# Mutating a nanobody against an archaeal HEAT repeat protein

Target, a HEAT repeat domain-containing protein (possibly one domain of it) from a Candidatus Bathyarchaeota archaeon: MEKWQEELLELIRNNQFREVVNRAVKIAKETGRYDEVARFLIGAGSGAGCRDEESAIMLIQEAEKIARDATVRDLARRAITVIRS

Starting nanobody (VHH): EVQLQASGGGLVQPGGSLRLSCAASGITSDLAFTSWYRQAPGKQREVVATIMEDGITIYQDSVEGRFTISRDMAKNTVYLQMNSLKPEDTAVYFCNAFTTDPTAKRYWGQGTQVTVSS

The target site was largely helical. L9, F40, G43 and A44 formed one patch beside the G47–G49 loop, and L75, R78, A79 and V82 formed another. The nanobody met the first mainly through CDR2 and the second through CDR3, with CDR1 near target I42 and S46.

All structures and binding effects were computed, and none was measured. Numbering is sequential along each chain. Mutations were always in the nanobody, and each mutant was compared with the template, the best design up to that point.

## D54Q/F98L

D54 in CDR2 grazed target Q5, while F98 in CDR3 lay against target L75, R78, A79 and V82. The pair was predicted to be advantageous and became the template. Q54 found no stable partner, and L98 kept every contact except V82. A smaller aliphatic group may suit this helix, although the two effects could not be separated.

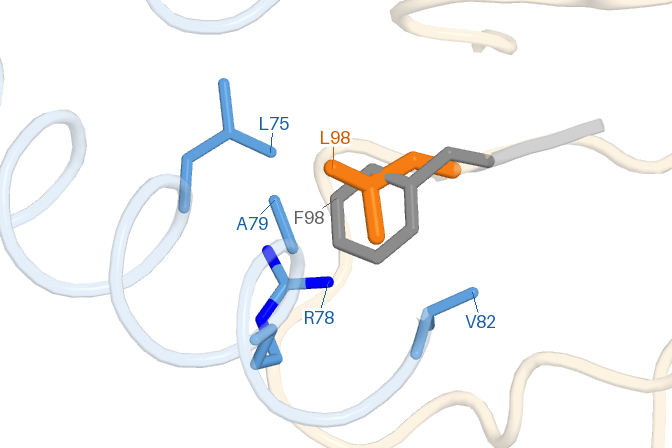
F98L beside target L75, R78, A79 and V82, with the old side chain gray, the new one orange and target residues blue. The close-ups each come from a single predicted structure, whose polar contacts are dashed; the text follows the consensus of the predictions, so the two can differ.

## D101T

D101 in CDR3 lightly touched target R78. Threonine was predicted to be damaging, so the template stayed. T101 had no steady contact, and nanobody A104 moved against R78. Losing a negative charge near the arginine may have been the cost.

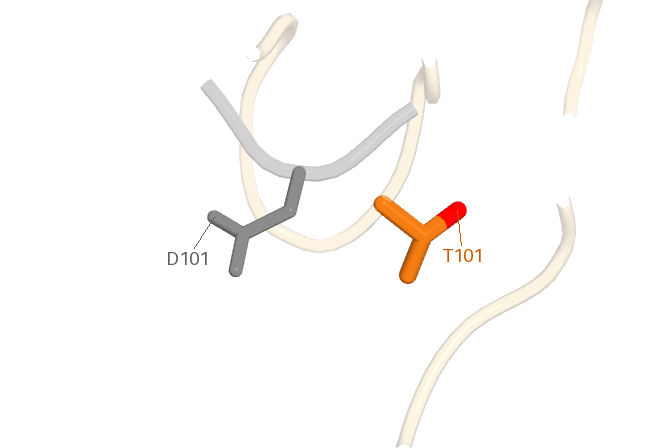
D101T, with no target residue close enough to be drawn.

## M52R

M52 in CDR2 rested on target F40 and G43. This mutation was predicted to be severely damaging and was dropped. The mutant could not be placed reliably on the target. An aromatic ring and a glycine offer little to compensate a buried charge, a likely explanation.

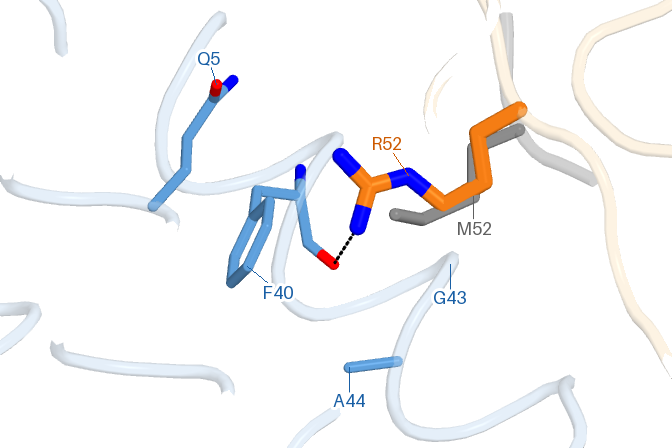
M52R with target Q5, F40, G43 and A44.

## M52R/I58L

The same arginine was paired with a change at CDR2 residue I58, which contacted target L9, A44 and A48. Predictions showed heavy damage, and the template was unchanged. Again no reliable binding geometry emerged. Since M52R alone did the same, this said little about leucine.

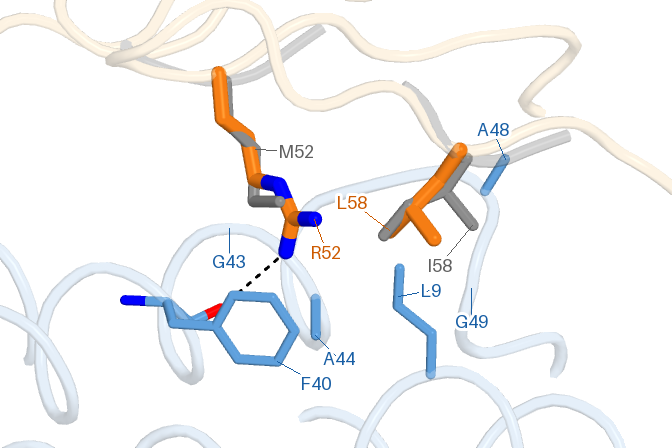
M52R/I58L with target L9, F40, G43, A44, A48 and G49.

## M52R/D101T

This mutant replaced both M52, on target F40 and G43, and D101, near target R78. It was predicted to be strongly damaging and was discarded. Its placement was uncertain, as with M52R alone.

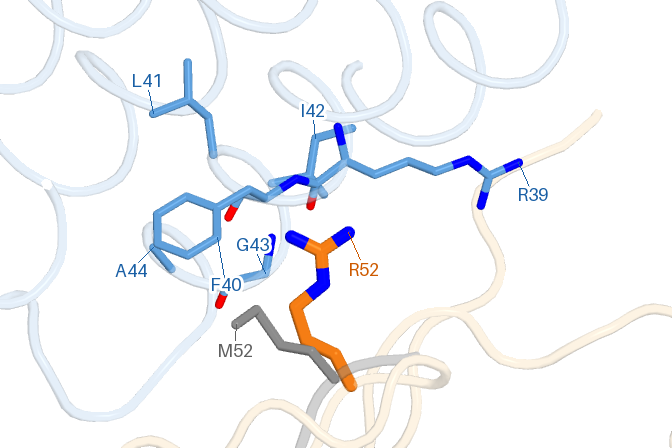
M52R near target R39, F40, G43 and A44, with the mutant laid onto the earlier design's pose.

## T100A/D101T

Both CDR3 residues had marginal contact with target R78. Changing them together was predicted to be damaging, and neither was kept. A100 skimmed target T71, D74, L75 and R78, while T101 had no steady partner. Nanobody A104 reached R78, but the T99 backbone lost its hydrogen bond to that residue, suggesting a shifted loop.

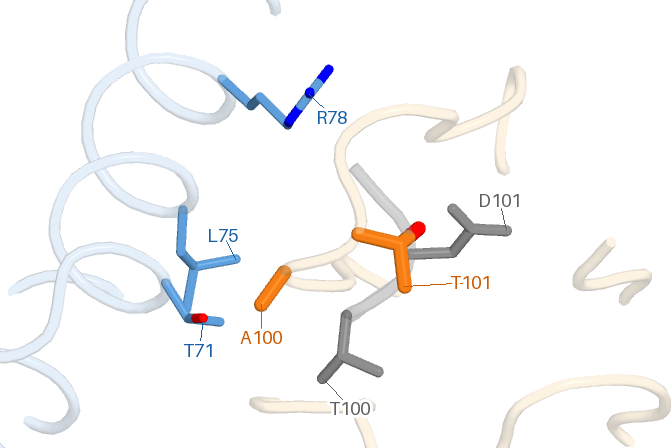
T100A/D101T with target T71, L75 and R78.

## A32F/I58L

A32 in CDR1 touched only target L75, and I58 sat on target L9, A44 and A48. The combination was predicted to be advantageous and replaced the template. F32 reached target R39 and I42 as well as L75. L58 added target G49, and nanobody Q54 gained a hydrogen bond to target Q5. The ring plausibly filled space between two helices that alanine left empty, but its contribution was not isolated.

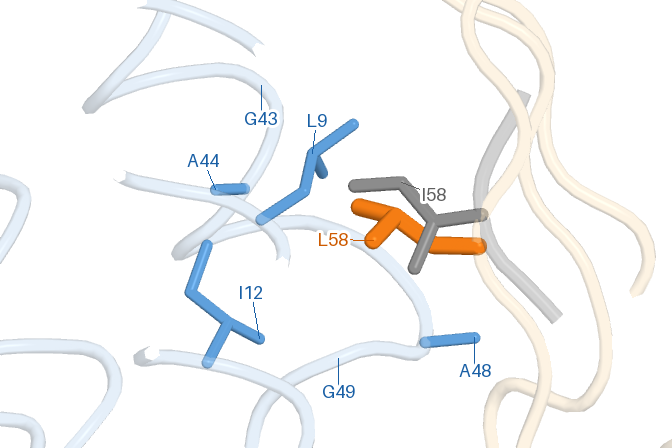
I58L among target L9, I12, G43, A44, A48 and G49.

## L58A/L98Y

L58 covered target L9, A44, A48 and G49, and L98 lay on target L75 and A79. The predicted effect was very damaging, so both leucines stayed. A58 and Y98 made only glancing contacts. Nanobody M52 also lost target F40, and I56 lost target L9. Alanine was probably too short and tyrosine perhaps too bulky or polar, and either could have loosened the interface.

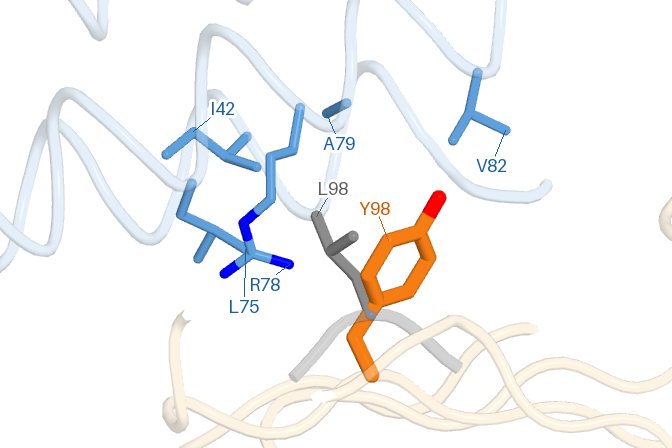
L98Y beside target I42, L75, R78, A79 and V82.

## F33D

F33 in CDR1 pressed on target G43 and S46. Aspartate was predicted to be advantageous and was carried forward. D33 only brushed G43, the Q54 hydrogen bond to target Q5 disappeared, and L58 lost target A44. These losses did not explain the gain. Possibly a second large ring next to F32 had been crowded.

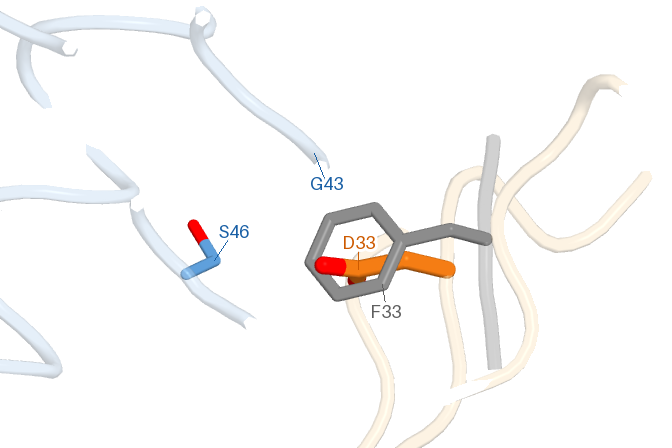
F33D with target G43 and S46.

## N96D/P102V

In CDR3, N96 grazed target V82 and P102 grazed target R78. This pair was predicted to be damaging and was not adopted. Neither new residue held a contact, and nanobody F32 lost target L75. Removing proline may have relaxed the loop, or the new charge may have been poorly placed.

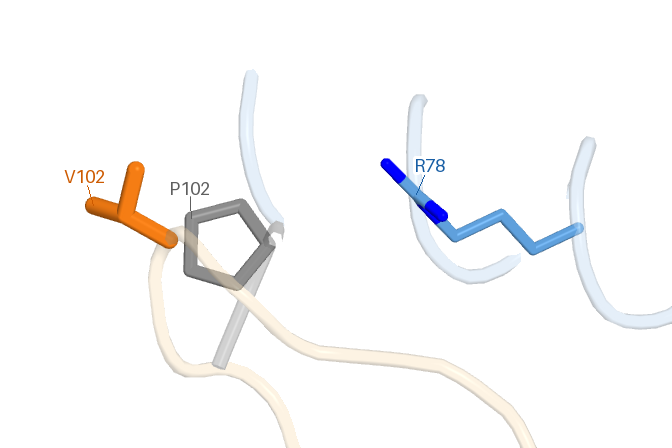
P102V near target R78.

## L58F/D101Y

In this template L58 packed only against target A48, and D101 still skirted target R78. The two aromatics were predicted to be highly damaging, leaving the template as it was. Yet F58 touched target L9, A44, A48 and G49, nanobody E64 formed a salt bridge with target R13, and A104 met R78. Y101 had no stable contact. The added contacts did not account for the result, which may reflect crowding at 58 or the loss of D101.

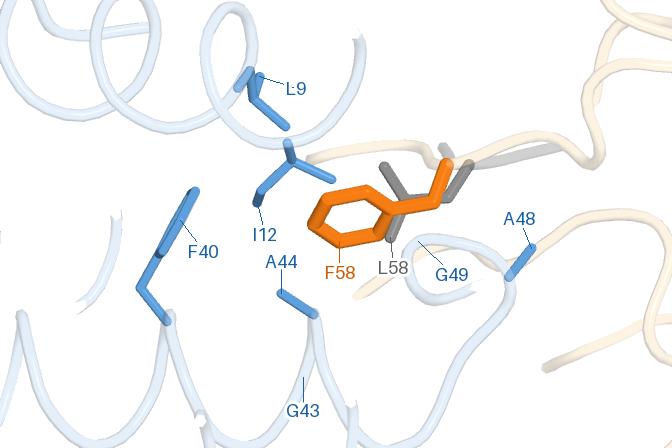
L58F among target L9, I12, F40, G43, A44, A48 and G49.

## S35Y/D101R

S35 in CDR1 lay at the edge of target S46 and G47, and D101 at the edge of target R78. A strongly damaging effect was predicted, and the mutant was set aside. Y35 packed on S46 and G47, whereas R101 found no partner. Nanobody L58, T100 and A104 gained contacts, but F32 lost target L75. Repulsion from R78 or a wedging tyrosine could each have contributed.

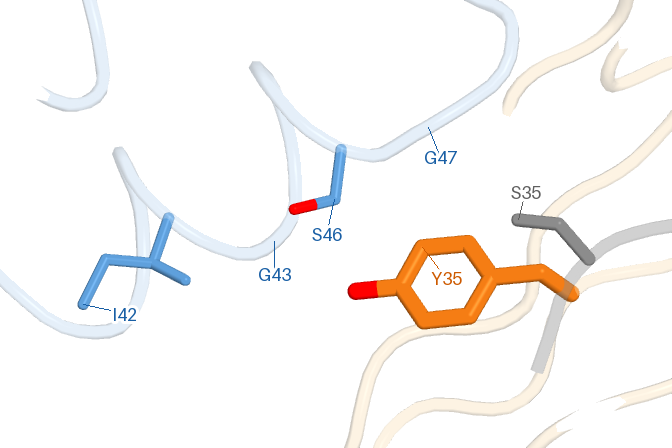
S35Y with target I42, G43, S46 and G47.

## I56V/Y59H

In CDR2, I56 contacted target M1, L9 and F40, while Y59 barely reached target A48. The mutant was predicted to be severely damaging and was not retained. V56 kept M1 and L9 but lost F40, and H59 remained peripheral. Shortening residue 56 may have opened a hydrophobic gap, though histidine could share the blame.

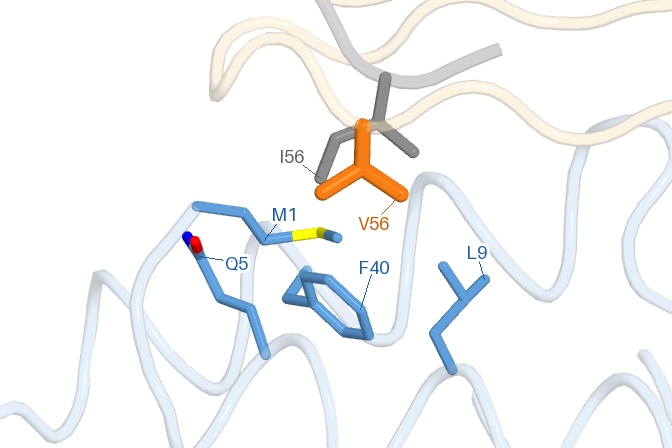
I56V with target M1, Q5, L9 and F40.

## D33L/G55D

D33 brushed target G43, and G55 in CDR2 had no steady target contact. Predicted to be advantageous, this mutant became the template. L33 packed on G43, while D55 stayed out of contact. Nanobody Q54, L58 and E64 regained their interactions with target Q5, A44 and R13, respectively. Leucine may cover the glycine without the bulk of a ring, but an indirect effect of D55 remained possible.

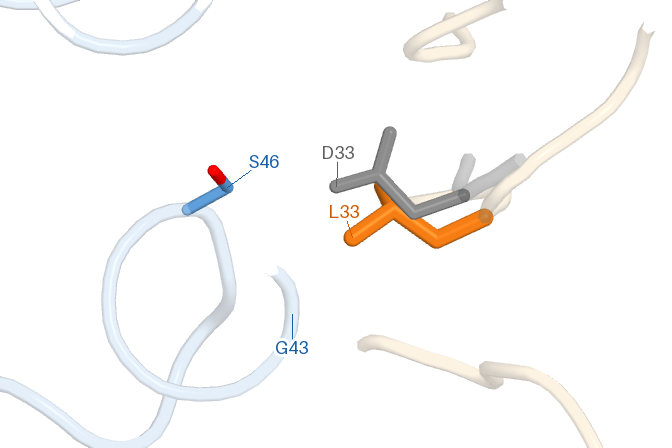
D33L with target G43 and S46.

## Q54D/T100S

Q54 hydrogen-bonded to target Q5, and the T100 backbone to target R78. These mutations were predicted to be damaging and were left out. D54 and S100 kept only slight contacts, although the nanobody D101 backbone now bonded to R78. Aspartate may be too short to engage Q5 well, which would fit its weak contact in the starting design.

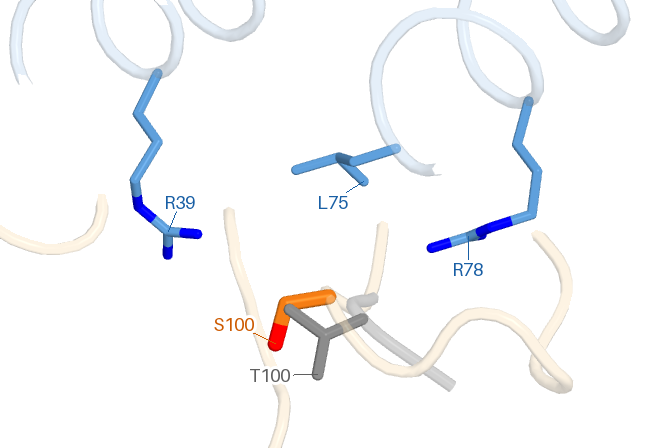
T100S near target R39, L75 and R78.

## M52R/D101T on the updated template

M52 still lay on target F40 and G43, and D101 near target R78. The pair was predicted to be very damaging, and the template stood. This time R52 could be placed, packing on F40 and G43 and hydrogen-bonding to the backbone of target R39 and F40. T101 had no steady contact. Nanobody L33, T100 and T103 gained contacts, but I56 lost target Q5 and L98 lost target L75 and A79, suggesting a displaced interface.

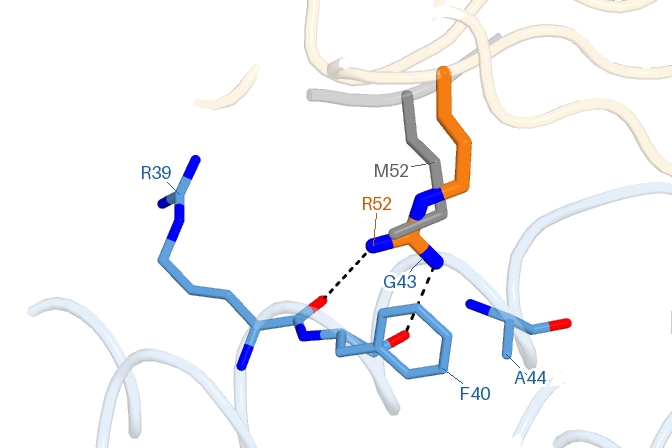
M52R with target R39, F40, G43 and A44.

## M52R on the updated template

Here only the methionine on target F40 and G43 was replaced. Arginine was predicted to be strongly damaging by itself and was rejected. It formed the same backbone hydrogen bonds, while nanobody I56 lost target Q5 and L58 lost target A44. Those bonds apparently could not repay the burial of a large charged group.

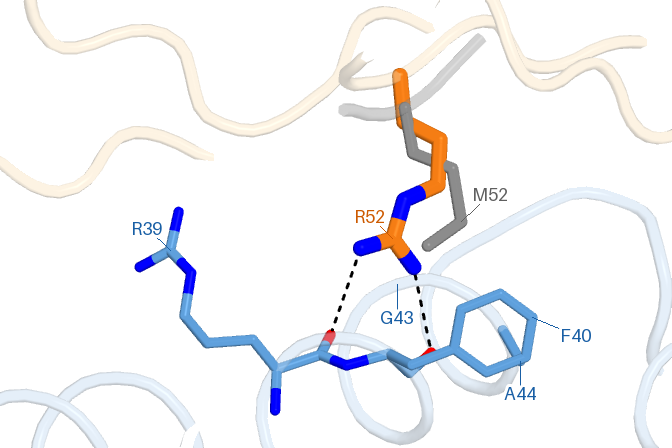
M52R beside target R39, F40, G43 and A44.

## K105T

K105 in CDR3 had no stable target contact. Threonine was predicted to be tolerated, with no clear gain, so the template was kept. T105 hydrogen-bonded to target R78 and packed on R78 and V82, but nanobody L98 lost target A79. The changes may have offset each other.

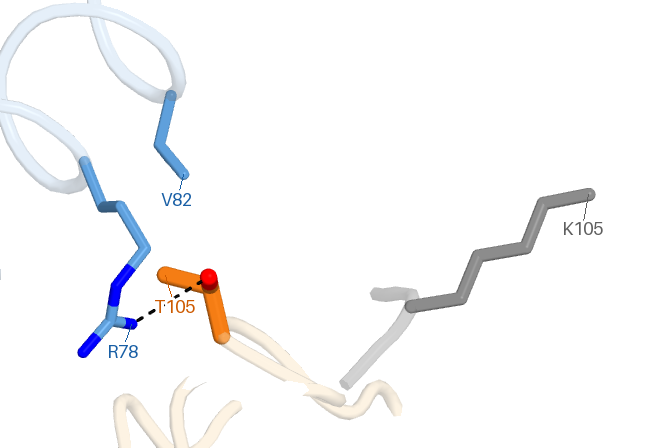
K105T near target R78 and V82, with the old binder laid onto the new pose.

## The resulting design

The best design came from the D33L/G55D mutant and differed from the start by A32F/F33L/D54Q/G55D/I58L/F98L. It was predicted to be far better than the starting nanobody, with a confidently modelled interface.

Final sequence: EVQLQASGGGLVQPGGSLRLSCAASGITSDLFLTSWYRQAPGKQREVVATIMEQDITLYQDSVEGRFTISRDMAKNTVYLQMNSLKPEDTAVYFCNALTTDPTAKRYWGQGTQVTVSS

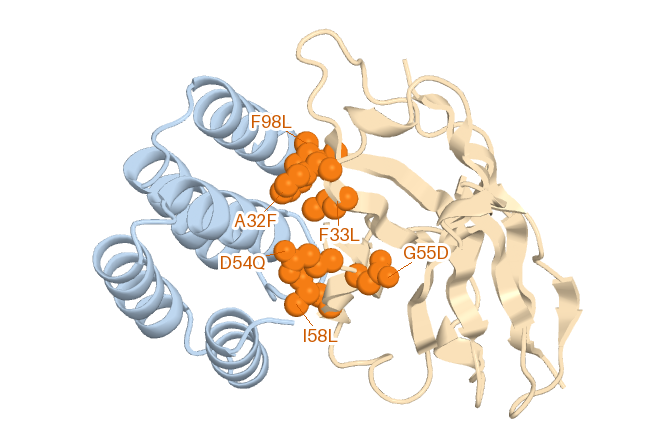
The final complex, with the target pale blue, the nanobody pale orange and side chains that differ from the start as orange spheres.

## What the target wants from a binder

The predictions favored uncharged, hydrophobic CDR2 side chains over target L9, F40, G43, A44 and A48: methionine at 52, isoleucine at 56 and leucine at 58. The best design also placed a ring at 32 between target R39, I42 and L75, leucine at 33 on G43, and leucine at 98 on L75 and A79. Most of these choices were tested only in pairs.

Polar contacts surrounded this core. Nanobody E53, D61 and E64 formed salt bridges with target R39, R51 and R13, and Q54 bonded to target Q5. The T99 and T100 backbone held target R78, and T50 bonded to the target A48 backbone, although these two interactions' donors and partners were not all probed by mutation.

The clearest change to avoid was arginine at 52. The predictions also favored keeping D101, since every mutant that replaced it fared worse. Shrinking 56 or 58, or putting an aromatic at 35, 58 or 101 or tyrosine at 98, accompanied large predicted losses, always alongside a second mutation. Extra contacts alone did not reliably signal better predicted binding.